# Fitting a nanobody to a helical face of a bacterial enzyme IIA

How does a binder cover exposed aromatic and aliphatic side chains while also satisfying the polar and acidic groups around them? That is the problem posed by this largely helical site on a putative bacterial N,N'-diacetylchitobiose-specific phosphotransferase enzyme IIA component.

Target sequence: MMSEVETAIFAIITSAGEARASLYEALEKARAGQMVESQQCMSQADMQLRTAHDVQTDLITRDLNGSLPMSLLLVHAQDQLMTTMSEQSLIEQMILLIRDMEVKRGK

Starting nanobody (VHH) sequence: EVQLVESGGGLVQPGRSLTLSCAASGFTLSDAFLGWYRQAPGKQRELVAAIVDGSTSYADSVKGRFTISRDNAKNSIYLQMNSLRPEDTALYYCAAVELLPFDSSYWGQGTQVTVSS

All structures here are predicted, and every verdict on binding is computed from them, not measured. Each step mutates the binder and compares the variant with the baseline, the best design so far. Residues are numbered sequentially along each chain, not by an antibody scheme.

## Step 1: Position 58

Q: Which direction does predicted binding move with histidine in place of Tyr58?

A: Nowhere; it stays flat. This CDR2 tyrosine only grazes target Thr7, and histidine grazes target Glu4 and Thr7. Binder Ser57 loses its contacts with target Ser3 at no evident cost. The baseline keeps tyrosine.

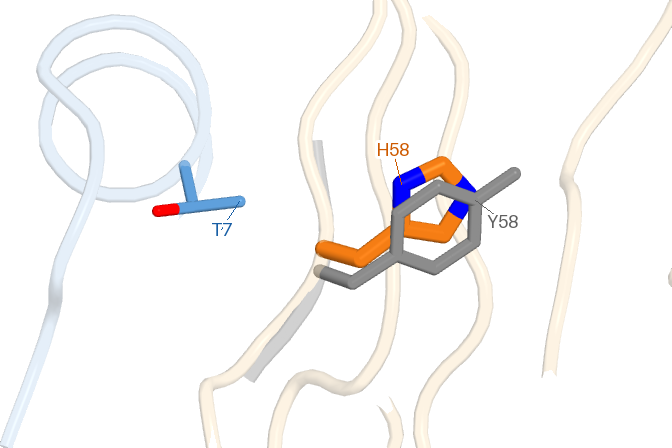
Histidine in place of Tyr58 near target Thr7, with the old side chain gray, the new one orange and the target blue. Only one of the repeated predictions is pictured each time, with dashes for its possible hydrogen bonds; the text counts only contacts that most of the models share.

## Step 2: Position 35

Q: Does arginine in place of Gly35 make this binder stickier to the target?

A: No, it is predicted to be less sticky. The CDR1 glycine lies just within reach of target Phe10, and the arginine variant cannot be placed reliably. A long, charged side chain probably fits poorly beside that ring, and glycine stays.

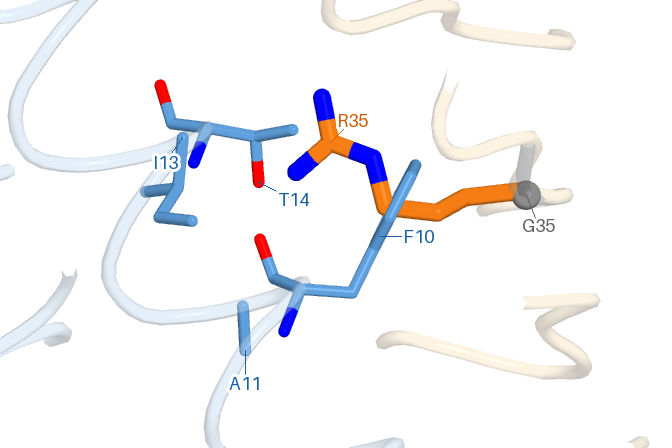
Arginine in place of Gly35, overlaid on the baseline pose, with target Phe10, Ala11, Ile13 and Thr14.

## Step 3: Positions 57 and 99

Q: Are threonine in place of Ser57 and isoleucine in place of Leu99 tolerated without loss of affinity?

A: No, predicted affinity is lost. Binder Ser57 hydrogen-bonds to the target backbone at Ser3 and Thr7, while Leu99 in CDR3 brushes target Ile13, Leu73 and His76. The variant's pose is uncertain, so neither mutation can be singled out, and both are dropped.

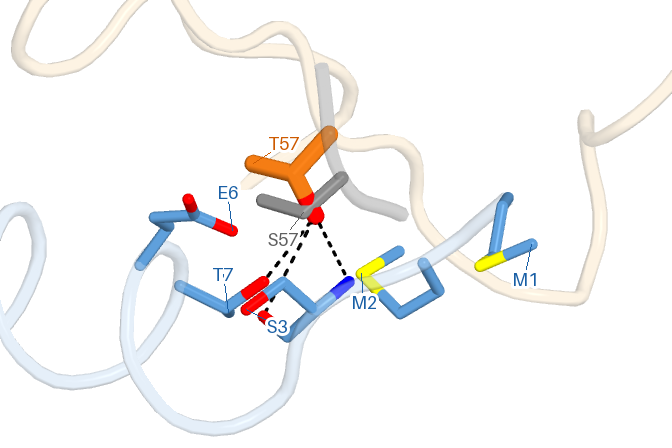
Threonine in place of Ser57, with target Ser3, Glu6 and Thr7.

## Step 4: Position 95

Q: Which direction does predicted binding move with valine in place of Ala95?

A: Upward. Both side chains, at the base of CDR3, rest against target Phe10, and valine's two extra carbons probably fill the space beside the ring better. Elsewhere, binder Lys63 gains a salt bridge to target Glu4, and binder Trp107 stops packing against target Thr14. Val95 joins the baseline.

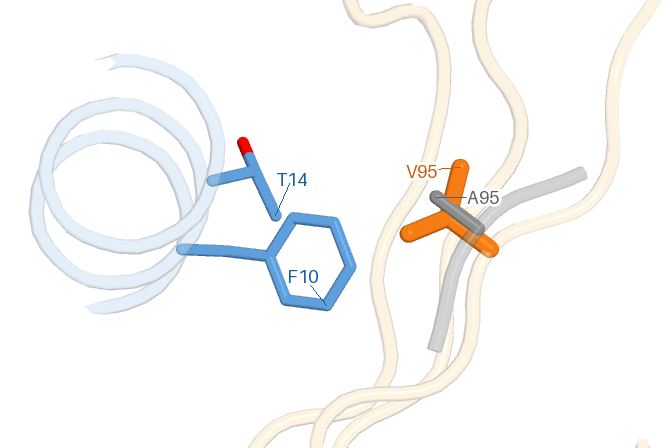
Valine in place of Ala95, with target Phe10 and Thr14.

## Step 5: Positions 58 and 103

Q: Do phenylalanine in place of Tyr58 and tyrosine in place of Asp103 make the binder stickier?

A: No, it is modelled as less sticky. In CDR3, Tyr103 still lies against target Ile13, His76 and Gln80 but lacks aspartate's hydrogen bond to that histidine. This may explain the drop, although binder Phe58 also has no lasting contact and the binder's Lys63 salt bridge disappears. Neither mutation is kept.

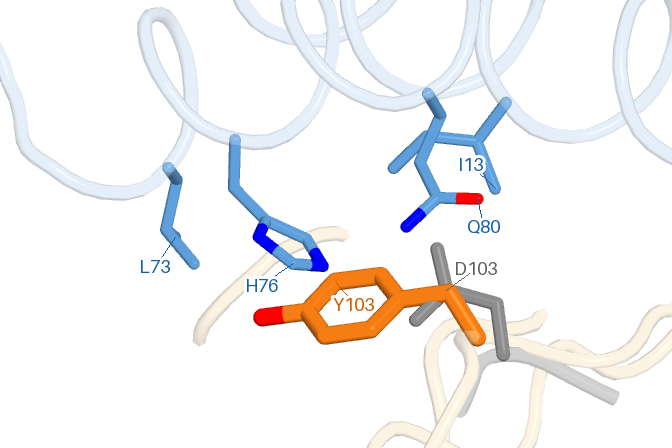
Tyrosine in place of Asp103, with target Ile13, Leu73, His76 and Gln80.

## Step 6: Positions 52 and 103

Q: Are tyrosine in place of Val52 and proline in place of Asp103 tolerated without loss of affinity?

A: No, computed affinity falls, and no dependable pose emerges. Tyrosine may be too large where CDR2's valine meets target Glu6 and Phe10, and proline's side chain cannot replace the hydrogen bond to target His76. Either could be responsible, and the baseline stands.

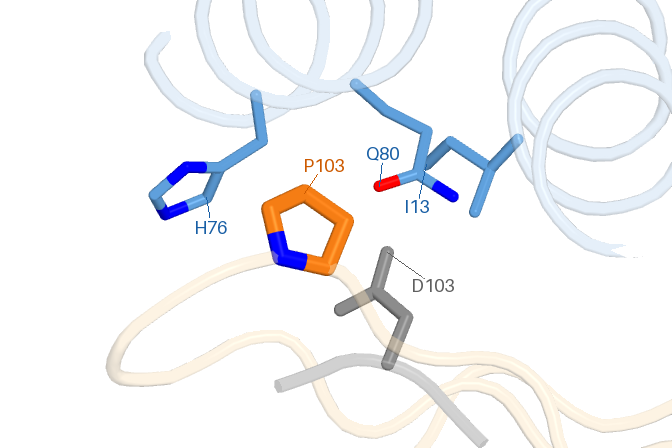
Proline in place of Asp103, with target Ile13, His76 and Gln80.

## Step 7: Positions 33, 97 and 99

Q: Which direction does predicted binding move with tyrosine in place of Phe33, phenylalanine in place of Val97 and isoleucine in place of Leu99?

A: Sharply downward. In the baseline, binder Phe33 and Val97 both press on target Phe10, the former also reaching target Leu73, while binder Leu99 makes only glancing contacts. Enlarging two neighbours of one ring may crowd it, but without a reliable pose that remains a guess. All three mutations are discarded.

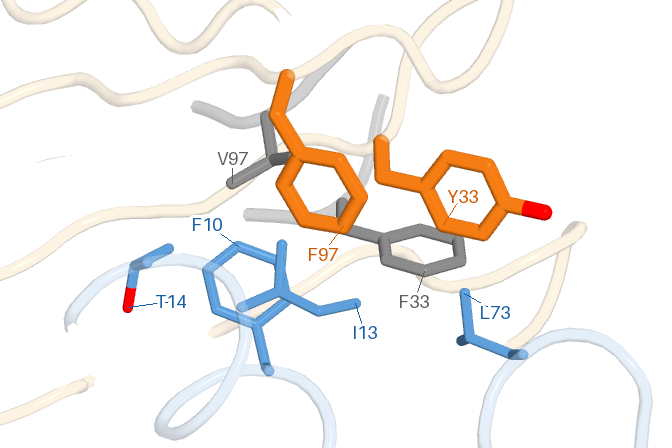
Phenylalanine in place of Val97 and tyrosine in place of Phe33, with target Phe10, Ile13, Thr14 and Leu73.

## Step 8: Position 52

Q: Does isoleucine in place of Val52 make the binder stickier?

A: No, it is expected to be less sticky. Isoleucine keeps valine's contacts with target Glu6 and Phe10, but binder Val97 no longer packs against that ring, and binder Lys63 loses its salt bridge to target Glu4. One extra carbon seems enough to disturb the surrounding fit, so valine remains.

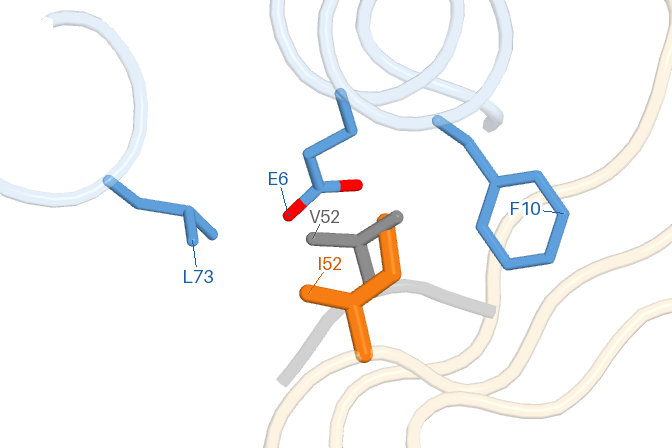
Isoleucine in place of Val52, with target Glu6, Phe10 and Leu73.

## Step 9: Positions 33 and 57

Q: Are aspartate in place of Phe33 and phenylalanine in place of Ser57 tolerated without loss of affinity?

A: No, much of the predicted affinity is lost. Aspartate puts a charge where CDR1 covers the nonpolar target residues Phe10 and Leu73, and a bulky ring replaces the serine that hydrogen-bonds to the backbone of target Thr7. Both are plausible causes, but the pose is unresolved. Neither is carried forward.

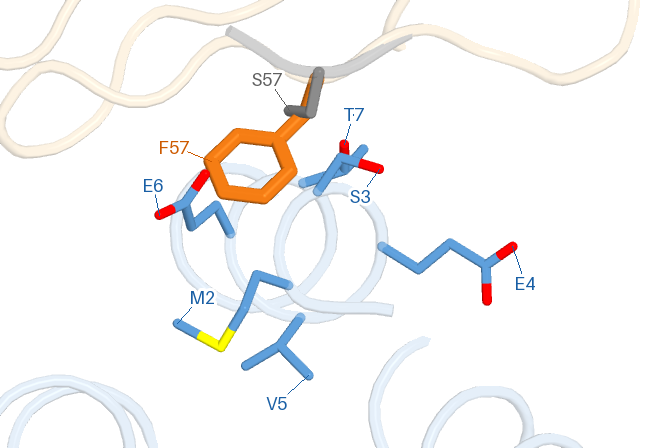
Phenylalanine in place of Ser57, overlaid on the baseline pose, with target residues Met2 through Thr7.

## Step 10: Positions 33 and 105

Q: Which direction does predicted binding move with aspartate in place of both Phe33 and Ser105?

A: Steeply downward. Ser105 in CDR3 only skims target Thr14, whereas binder Phe33 has hydrophobic packing to lose. The variant has no trustworthy pose and is set aside. Two large drops now share Asp33, which casts suspicion on that charge without isolating it.

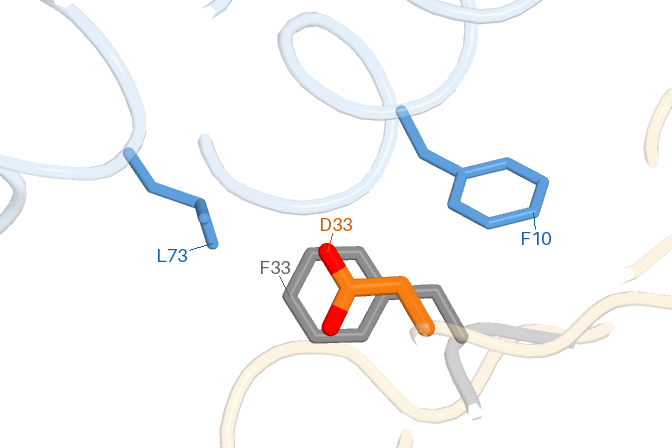
Aspartate in place of Phe33, with target Phe10 and Leu73.

## Step 11: Positions 34, 57 and 95

Q: Do valine in place of Leu34, asparagine in place of Ser57 and isoleucine in place of Val95 make the binder stickier?

A: No, the prediction is a less sticky binder. In the baseline, Leu34 in CDR1 grazes target Phe10, binder Val95 sits against it, and binder Ser57 bonds to the backbone of target Thr7. Isoleucine might overfill the space valine occupies, but the new contacts are too uncertain to tell. The baseline is unchanged.

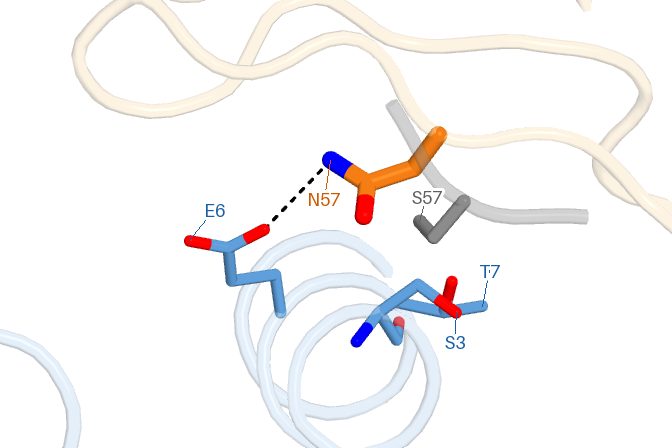
Asparagine in place of Ser57, with target Ser3, Glu6 and Thr7.

## Step 12: Positions 100 and 105

Q: Are glycine in place of Leu100 and isoleucine in place of Ser105 tolerated without loss of affinity?

A: Yes, and predicted affinity even improves. Where serine hardly reaches the target, Ile105 lies across target Ile13, Thr14 and Gly17, whose lack of a side chain plausibly leaves room for it. Binder Leu100 has no consistent contact, while glycine edges up to target His76 and Gln80 and may let CDR3 settle, since the backbone of binder Pro101 now hydrogen-bonds to that glutamine.

Binder Tyr58 and Lys63 also gain contact with target Met2, though the lysine's salt bridge goes. The mutations enter the baseline together, their separate contributions unknown.

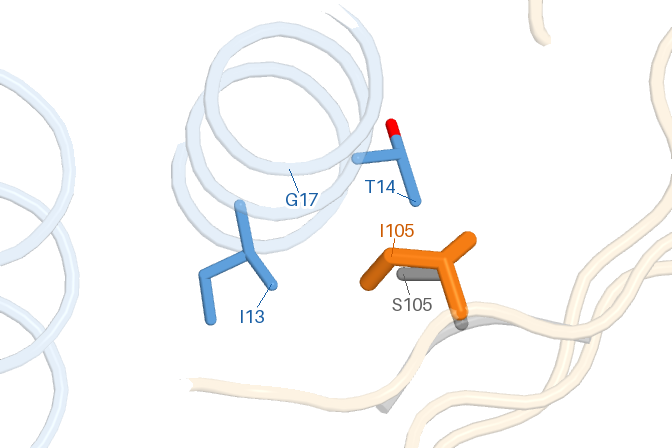
Isoleucine in place of Ser105, with target Ile13, Thr14 and Gly17.

## Step 13: Positions 101 and 103

Q: Which direction does predicted binding move with serine in place of both Pro101 and Asp103?

A: Downward. Both positions lose their backbone hydrogen bonds to target Gln80. Ser103 also gives up aspartate's close packing and its bond to target His76, and binder Ile105 slips off target Ile13. A new contact between binder Ser57 and target Ser3 apparently cannot offset the looser CDR3, and the baseline holds.

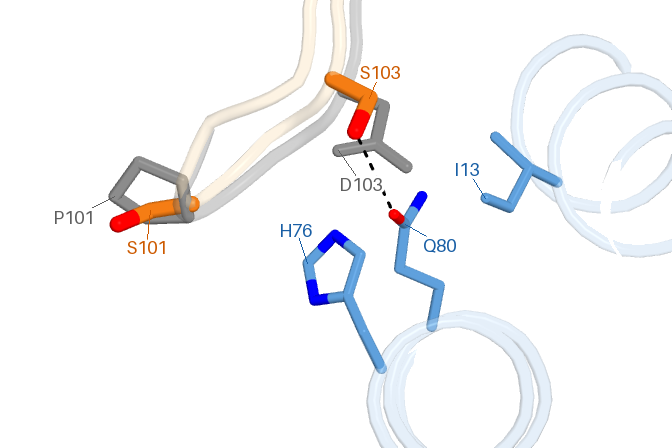
Serine in place of both Asp103 and Pro101, with target Ile13, His76 and Gln80.

## Step 14: Position 55

Q: Does glutamine in place of Ser55 make the binder stickier?

A: No, it is predicted to be about equally sticky. Either residue at this CDR2 position leans on target Glu6, and the longer side chain finds no additional partner. Serine stays.

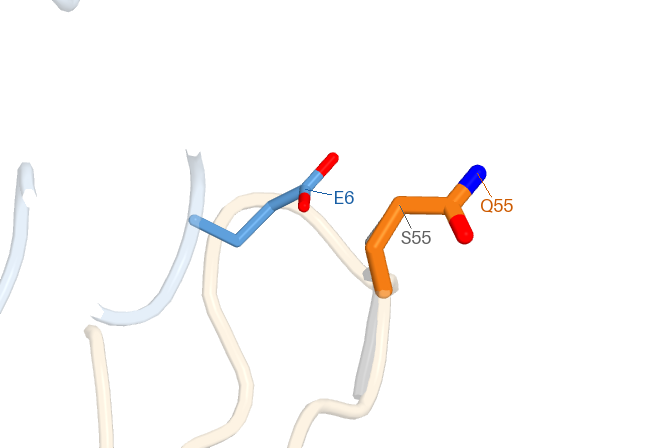
Glutamine in place of Ser55, with target Glu6.

## Step 15: Position 101

Q: Is asparagine in place of Pro101 tolerated without loss of affinity?

A: Yes, with computed affinity essentially unchanged. The backbone hydrogen bond to target Gln80 survives, so it does not appear to require proline's ring. Binder Tyr58 and Lys63 let go of target Met2 with little apparent effect. The baseline retains proline.

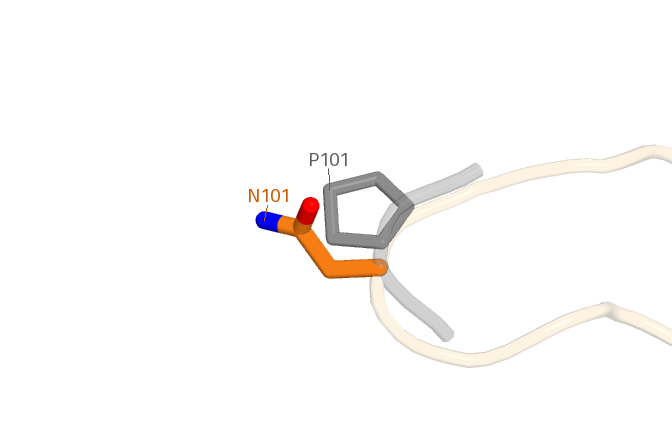
Asparagine in place of Pro101, with no target residue close enough to draw.

## Step 16: Positions 33, 57 and 99

Q: Which direction does predicted binding move with proline in place of Phe33, glycine in place of Ser57 and isoleucine in place of Leu99?

A: Upward. Proline preserves the contacts with target Phe10 and Leu73 using a smaller ring, and Ile99 settles against target Leu73 and His76, which leucine only brushes. Glycine gives up serine's hydrogen bond to target Thr7, yet binder Val52 gains target Ile9 and Leu73, and binder Ser55 hydrogen-bonds to target Glu6. Less bulk may let CDR2 approach more closely.

The salt bridge from binder Arg45 to target Glu18 disappears, as do the contacts with target Met2. All three mutations join the baseline and share the credit; Ile99 also appears in the lower-ranked variants of steps 3 and 7.

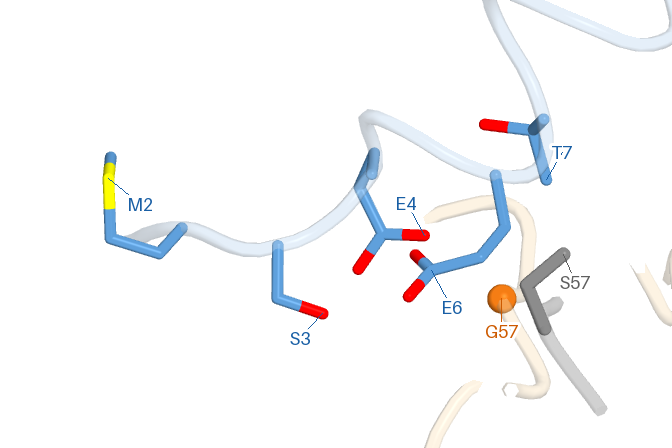
Glycine in place of Ser57, with target Ser3, Glu4, Glu6 and Thr7.

## Step 17: Position 33

Q: Does isoleucine in place of Pro33 make the binder stickier?

A: No, it is modelled as less sticky. Isoleucine still meets target Phe10 but trades target Leu73 for Ile13. Binder Asp103 gains packing on target Ile13 as binder Ile105 loses it, and the aspartate's backbone bond to target Gln80 breaks. Although the binder's Arg45 salt bridge returns, proline stays, suggesting that shape matters here as well as hydrophobicity.

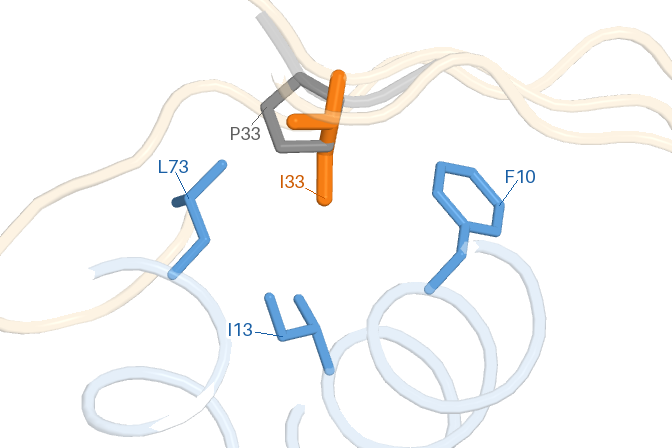
Isoleucine in place of Pro33, with target Phe10, Ile13 and Leu73.

## What this target wants from a binder

The best design is that of step 16, which carries Pro33, Gly57, Val95, Ile99, Gly100 and Ile105. It has a confidently modelled interface and is predicted to bind far better than the start.

Final sequence: EVQLVESGGGLVQPGRSLTLSCAASGFTLSDAPLGWYRQAPGKQRELVAAIVDGSTGYADSVKGRFTISRDNAKNSIYLQMNSLRPEDTALYYCVAVEIGPFDSIYWGQGTQVTVSS

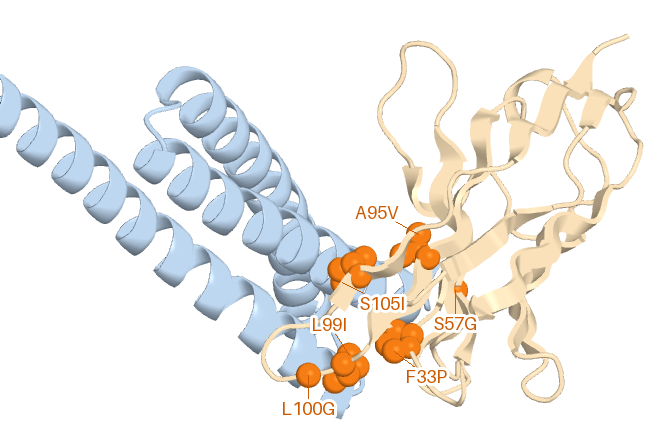
The final complex, with the target pale blue, the binder pale orange and side chains that differ from the start as orange spheres.

The predictions favor compact nonpolar side chains around target Phe10: binder Pro33, Ala50, Val52, Val95 and Val97, backed by framework Tyr37 and Leu47. Only Val95 improves the ranking as a lone mutation. Binder Ile99 extends the cover to target Leu73 and His76, and binder Ile105 to target Ile13, Thr14 and Gly17.

Around this core, they favor hydrogen bonds: binder Asp103 to target His76, the CDR3 backbone to target Gln80, and binder Tyr37, Ser55 and Trp107 to target Thr14, Glu6 and Glu18, respectively. Salt bridges come and go without consistently tracking the outcome, and binder positions 55, 58 and 101 each accept a polar substitute.

The predictions disfavor arginine at binder position 35, extra bulk at 52 and isoleucine at 33. On the weaker evidence of combined mutations, they also argue against a negative charge at 33, enlarging 57 or 97, and giving up Asp103.